Client: A methionine sits just ahead of the glycine-rich tail of my target, the bacterial thiamine biosynthesis protein ThiS. How does my 94-residue minibinder meet it?

Target: MKIAVNGEEVILKQAVNVERLLELQKVEMANYVTVQINDEIVDREDFENTLLKEGDSVEFLYFMGGGAA

Starting binder: GGKWYFVRPDGKVIDPPGGRPPTPSELRENLEDLKRKREFMKDPEEYKFQLILLAQVLENLIEEAEEDEYADEKEIKEYEEILKEVRRELKKLQ

Here is the predicted structure of the unmutated complex.
Amino acid sequence: MKIAVNGEEVILKQAVNVERLLELQKVEMANYVTVQINDEIVDREDFENTLLKEGDSVEFLYFMGGGAA
Amino acid sequence: GGKWYFVRPDGKVIDPPGGRPPTPSELRENLEDLKRKREFMKDPEEYKFQLILLAQVLENLIEEAEEDEYADEKEIKEYEEILKEVRRELKKLQ
Repeated sequence: MKIAVNGEEVILKQAVNVERLLELQKVEMANYVTVQINDEIVDREDFENTLLKEGDSVEFLYFMGGGAA
Repeated sequence: GGKWYFVRPDGKVIDPPGGRPPTPSELRENLEDLKRKREFMKDPEEYKFQLILLAQVLENLIEEAEEDEYADEKEIKEYEEILKEVRRELKKLQ
């Protein structure tokens, strides 16, 4: 199946959840990552239960702020 | 305080407030706010993480500006000065 990750095509041989995708993409500092699928944030609690589908657009993003939090 | 940004792992800022790249003044404010709030952070690694993000954003902005024939050289130097300070802060954490 084909998905987009941060605007680049990624080909997956099998269905994976968000947690597995983070591992396969070797996302650094995954404890701080925000994940969006088709412009909707996926809560971290749902990473294991959210499967990627053909044509999904995935964004890995970080919040950068001057000390808010 | 400073503004909030969504940042891709490569330093690209996504849909920044005002529809334009962060200015040097805005990133300077973020750096100063981050330094002021360091002692109140519950996660000791978050300060380092935020500095790494800021450095990546600055590096991306400088690279884009250097590839832009019409870029303001004064603005590029302002980004570079902030980046030097961020790198000094990161070095203190090693």

Consultant: That is target M64, surrounded by side chains from the binder's first strand and second helix. Binder Y5 and V7 form backbone hydrogen bonds with target M64 and Y62, pairing the two strands. Every structure and outcome here is computed, and none is measured.

Client: What does R8->L + E46->K + L53->K do to the binder?

Consultant: The modelled interface deteriorates sharply. Binder R8 has a salt bridge to target E59, L53 lies against target Y62 and M64, and E46 grazes target Y32. The mutant cannot be placed reliably. Losing the bridge or putting charge into a hydrophobic patch could each be responsible.

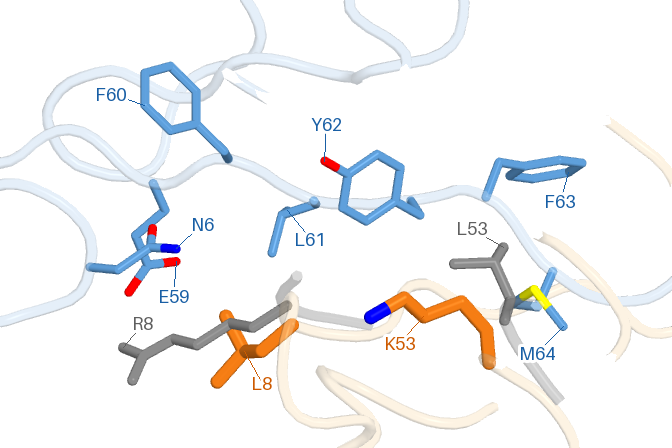
R8->L and L53->K near target E59, Y62 and M64, with old side chains gray, new ones orange and target residues blue. Dashes in these pictures mark polar contacts in a single prediction; the text follows the consensus of the predictions, so the two can differ.

Client: And K3->A + P9->A?

Consultant: That comes out ahead in the prediction and becomes the incumbent, the design that later steps build on. Binder position 3 still only skims target M64 to G66, and A9 touches target Y62 less than proline does. Elsewhere, binder I14, N30 and E46 settle against target L61, G65 and Y32 respectively, while binder F49 leaves Y32. The benefit may be indirect, and neither mutation can claim it alone.

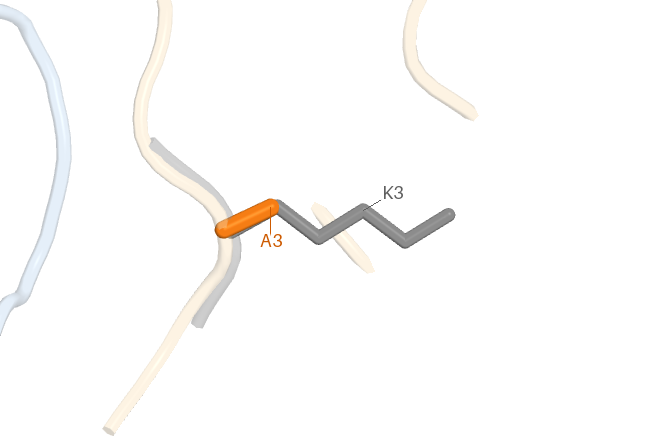
K3->A, with no target residue near enough to draw.

Client: What about V7->M + N30->H + Q50->H?

Consultant: It is predicted to be very harmful. In the incumbent, V7 sits against target Y62 and M64, N30 meets target G65, and Q50 hydrogen-bonds to the backbone of target F63. No dependable arrangement emerges afterwards. Crowding along the paired strands is a plausible cause.

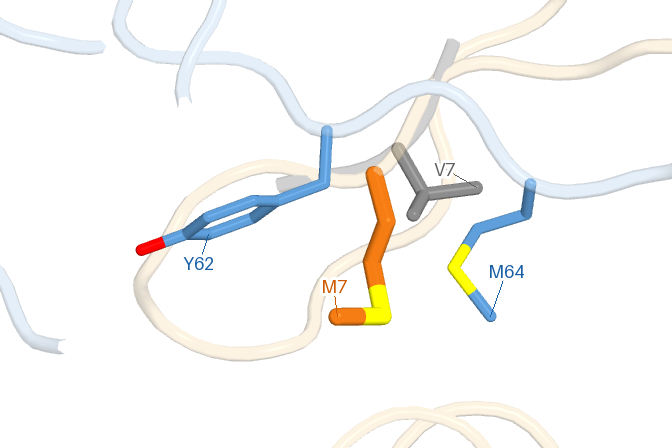
V7->M beside target Y62 and M64.

Client: How does F6->L + L53->F fare?

Consultant: Far behind in the prediction. Binder F6 covers target T34, L61 and F63, while L53 meets target Y62 and M64 on the strand's other face. The mutant has no trustworthy docking position. A rigid ring may not fit at 53, though this step cannot separate the mutations.

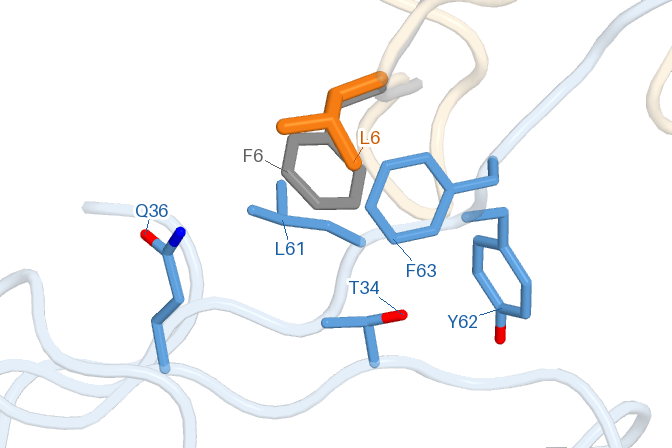
F6->L beside target T34, L61 and F63.

Client: Suppose the step is F6->L + I14->V.

Consultant: That is predicted to be harmless, with no gain, so the incumbent stays. Binder L6 gives up target T34 but keeps L61 and F63, and V14 reaches target L61 as isoleucine does. Since leucine is tolerated here, suspicion for the previous step shifts toward L53->F.

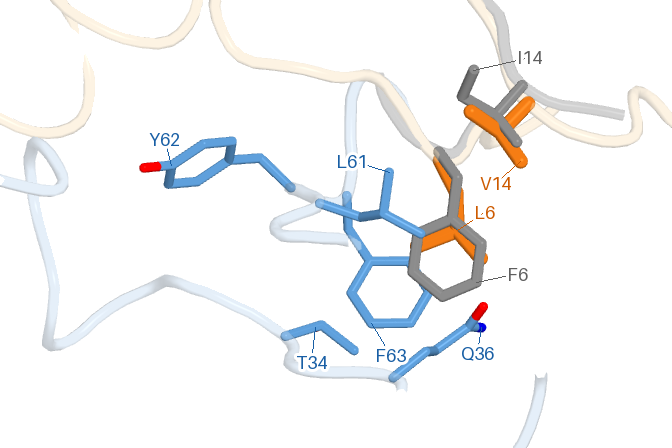
F6->L and I14->V around target L61 and F63.

Client: What happens with Y5->I + N30->Q + D33->T?

Consultant: The modelled interaction gets much weaker. Binder I5 retains tyrosine's backbone bond and packing with target M64, Q30 adds a hydrogen bond to the backbone of target G65, and T33 loses only a faint touch on target G67. These contacts do not explain the drop.

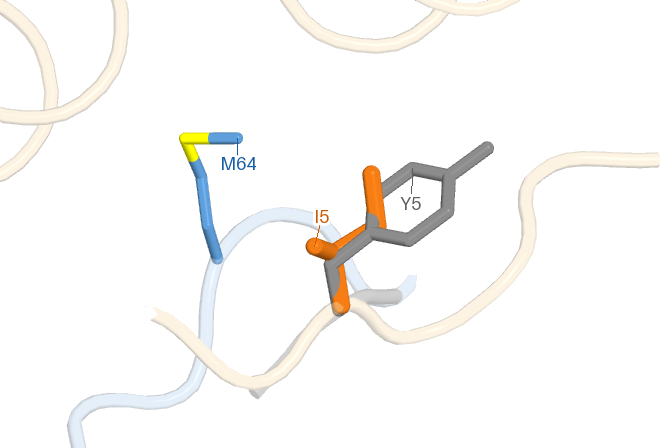
Y5->I next to target M64.

Client: And A3->S + F6->W?

Consultant: The prediction is about level, so neither is kept. Binder S3 turns a light contact into a backbone hydrogen bond with target G66, and W6 adds target Y62 to phenylalanine's partners. Other contacts come and go, with binder I14 leaving target L61, for example. Position 6 appears to have room for a larger ring.

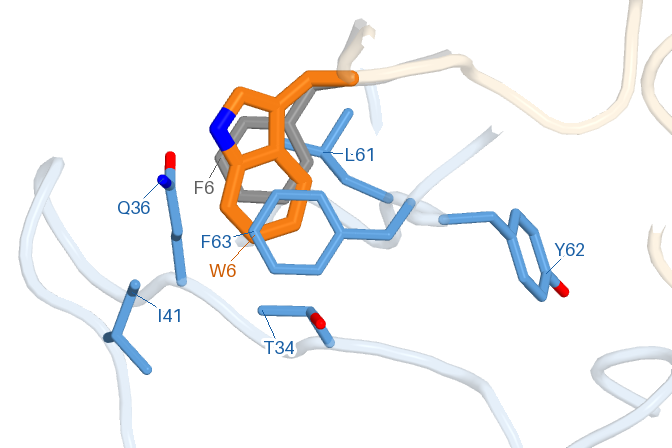
F6->W among target T34, L61, Y62 and F63.

Client: How about A9->L + F49->L + L54->E?

Consultant: The modelled interface deteriorates badly. Binder L9 engages target Y62 more than alanine does, and L49 keeps target M29 and Y62 while adding Y32. But E54 hardly reaches target M64, where leucine rests against it. A charge beside that methionine may be costly, as may losing the ring at 49.

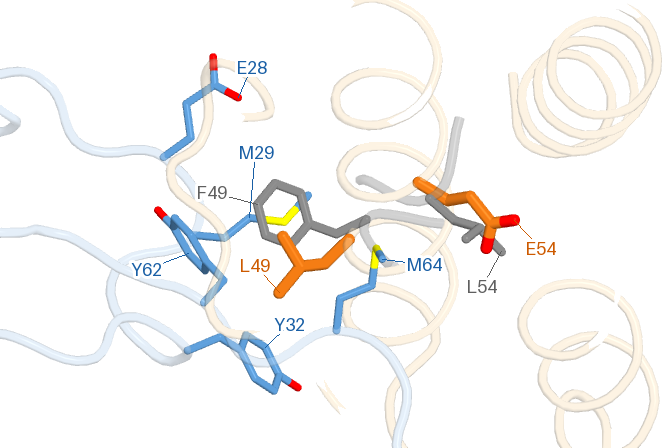
F49->L and L54->E with target M29, Y32, Y62 and M64.

Client: What does R8->Q + F49->Y give?

Consultant: A much weaker modelled interaction. Binder Q8 loses arginine's salt bridge to target E59 and its hydrogen bond to the backbone of target N6. Binder Y49 gains target Y32 and a bond to the backbone of F63, while binder I14, N30 and D43 lose packing. Both steps removing R8 fare poorly, which suggests its charge and reach matter, although neither isolates it.

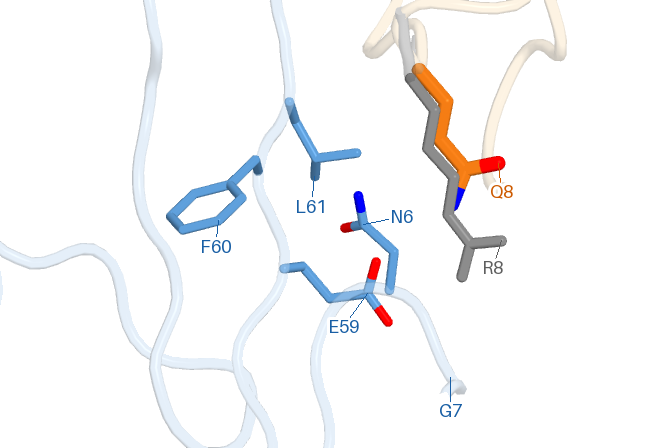
R8->Q near target N6, E59 and L61.

Client: And F6->A + N30->K?

Consultant: That falls far behind in the prediction. The incumbent's F6 covers target T34, L61 and F63, and its N30 meets target G65, but the mutant yields no credible complex. Alanine is probably too small for that largely hydrophobic patch, though the lysine may contribute.

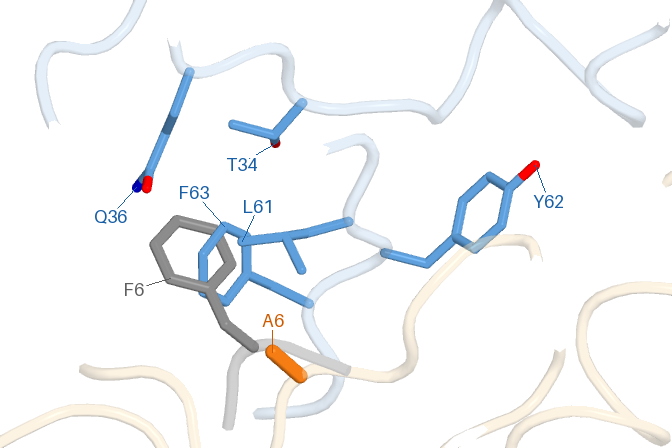
F6->A facing target T34, L61 and F63.

Client: What about G1->S + F6->L + A71->G?

Consultant: The modelled interface improves, making this the incumbent. Binder S1 rests on target A69, where glycine only brushes target G67 and A68. Binder L6 again keeps target L61 and F63 without T34, and position 71 has no steady target contact either way. The tail contact may help, but the credit belongs to the set.

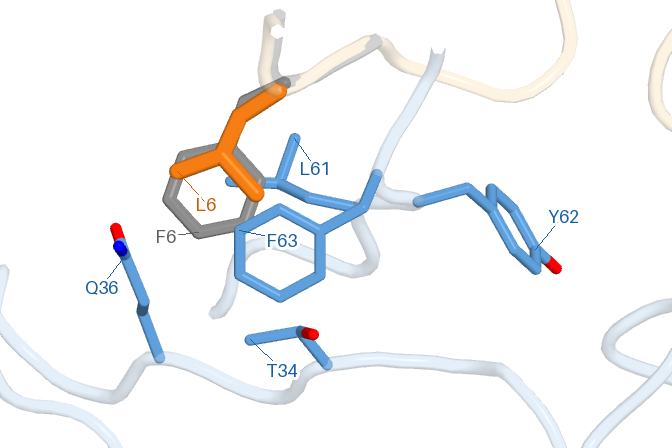
F6->L alongside target L61 and F63.

Client: How does Q50->W + E75->D compare with that?

Consultant: It is predicted to be harmful. Binder W50 trades glutamine's hydrogen bond to the backbone of target F63 for packing against target Y32, Y62 and M64. Among other shifts, binder E45 loses target M29 and V57 loses target M64. Position 75 makes no lasting target contact, though aspartate could unsettle its helix.

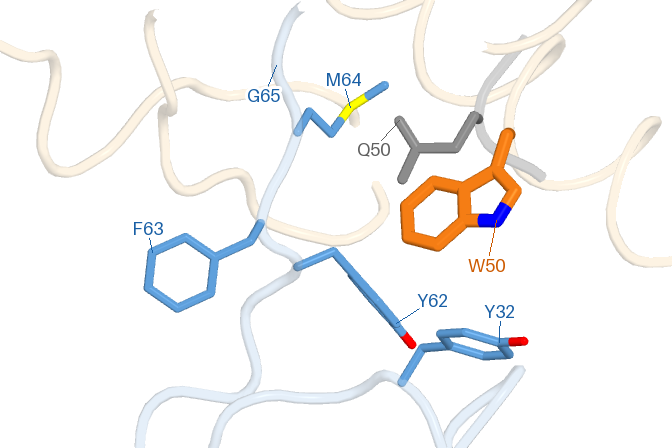
Q50->W among target Y32, Y62, F63 and M64.

Client: And A9->P + Q50->W?

Consultant: This pair draws level in the prediction, and the incumbent stands. Binder W50 makes the same trade, while P9 sits more fully on target Y62 than alanine does. Proline may offset a cost of tryptophan, or E75->D may account for the earlier loss.

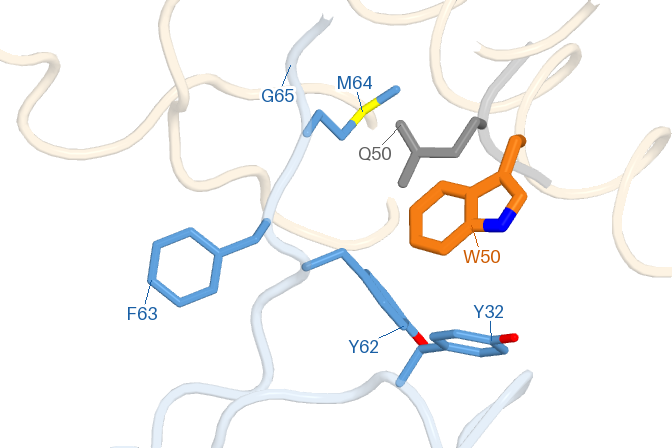
Q50->W with target Y32 and Y62 through G65.

Client: What does E45->D + E66->K change?

Consultant: The modelled interaction is essentially unchanged, and neither mutation carries forward. Binder D45 meets target M29 as glutamate does, and binder position 66 has no stable contact with the target whatever its charge.

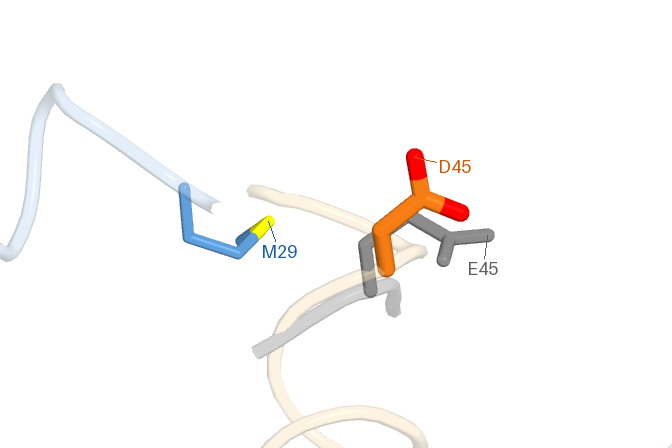
E45->D beside target M29.

Client: How about E45->K + L54->Q?

Consultant: It is predicted to be harmless, but does not displace the incumbent. Binder K45 still lies against target M29, so charge seems unimportant there. Binder Q54 largely withdraws from target M64 as binder L27 moves in. That compensation, or glutamine's neutrality, may explain the contrast with the step containing L54->E.

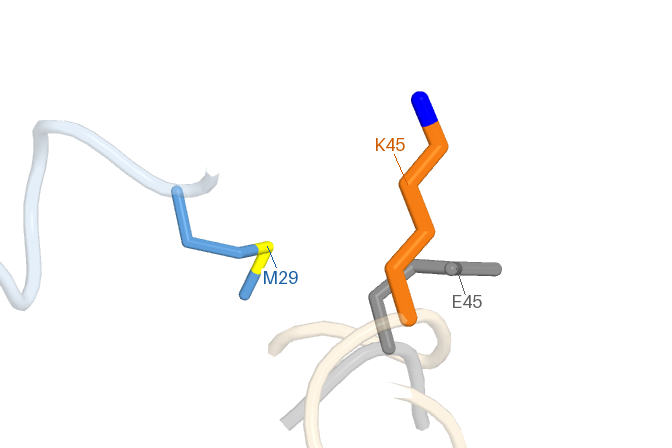
E45->K beside target M29.

Client: And A9->P + E46->L?

Consultant: The modelled interaction gets stronger, and both mutations enter the incumbent. Binder P9 restores fuller contact with target Y62, and L46 spans target M29 and Y32, where glutamate meets only Y32. Binder R8 and L53 gain packing with target L61 and M64, though D43 loses its hydrogen bond to target Y32. Leucine plausibly suits that methionine and aromatic ring, but its effect is not isolated.

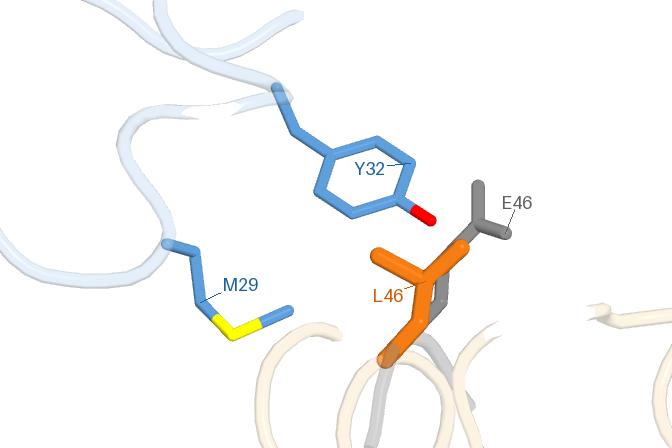
E46->L next to target M29 and Y32.

Client: What happens with L6->Q + L27->K + D43->P?

Consultant: It comes out behind in the prediction. Binder Q6 keeps target L61 and F63, but brings a polar amide to nonpolar partners. Binder K27 skims target M64 as leucine does, now with a charge, and P43 meets target M29 in place of Y32. Any of these could contribute.

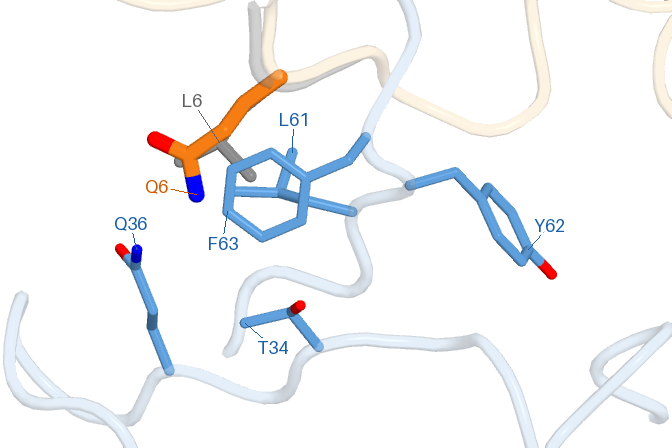
L6->Q near target L61 and F63.

Client: Which design is best overall?

Consultant: The incumbent, which is far ahead of the start in the prediction and has a confidently modelled interface. It carries G1->S + K3->A + F6->L + E46->L + A71->G, with position 9 back to proline.

Final binder: SGAWYLVRPDGKVIDPPGGRPPTPSELRENLEDLKRKREFMKDPELYKFQLILLAQVLENLIEEAEEDEYGDEKEIKEYEEILKEVRRELKKLQ

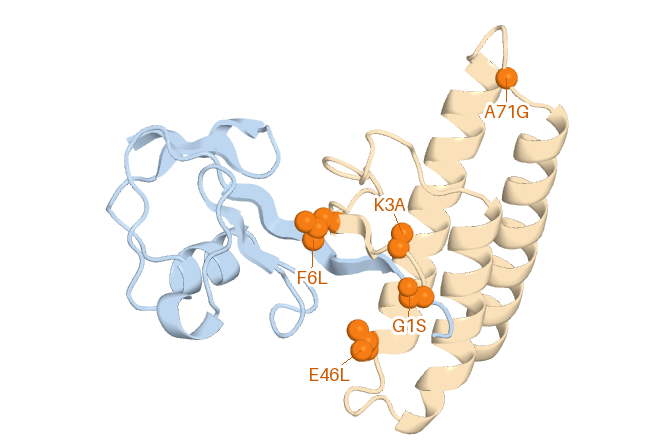
The final complex, with the target pale blue, the binder pale orange and side chains that differ from the start as orange spheres.

Client: So what does this target want from a binder?

Consultant: The predictions favor a strand that pairs with target Y62 and M64 through the backbones of binder V7 and Y5, with hydrophobic cover on both faces. On the side of target L61 and F63, that means binder W4, I14 and a substantial nonpolar residue at 6, where leucine, phenylalanine and tryptophan all appear acceptable. On the other side, binder P9, F49, L53, L54 and V57 enclose target Y62 and M64. The predictions also favor arginine at 8 for target E59 and N6 and, together with proline at 9, leucine at 46 for target M29 and Y32. Binder position 45 accepts either charge.

They disfavor combinations that remove R8, make position 6 tiny or polar, put lysine or phenylalanine at 53, place charge near target M64, or replace binder Y5, V7, N30 or F49. Those mutations all come with others, so each warning is an inference.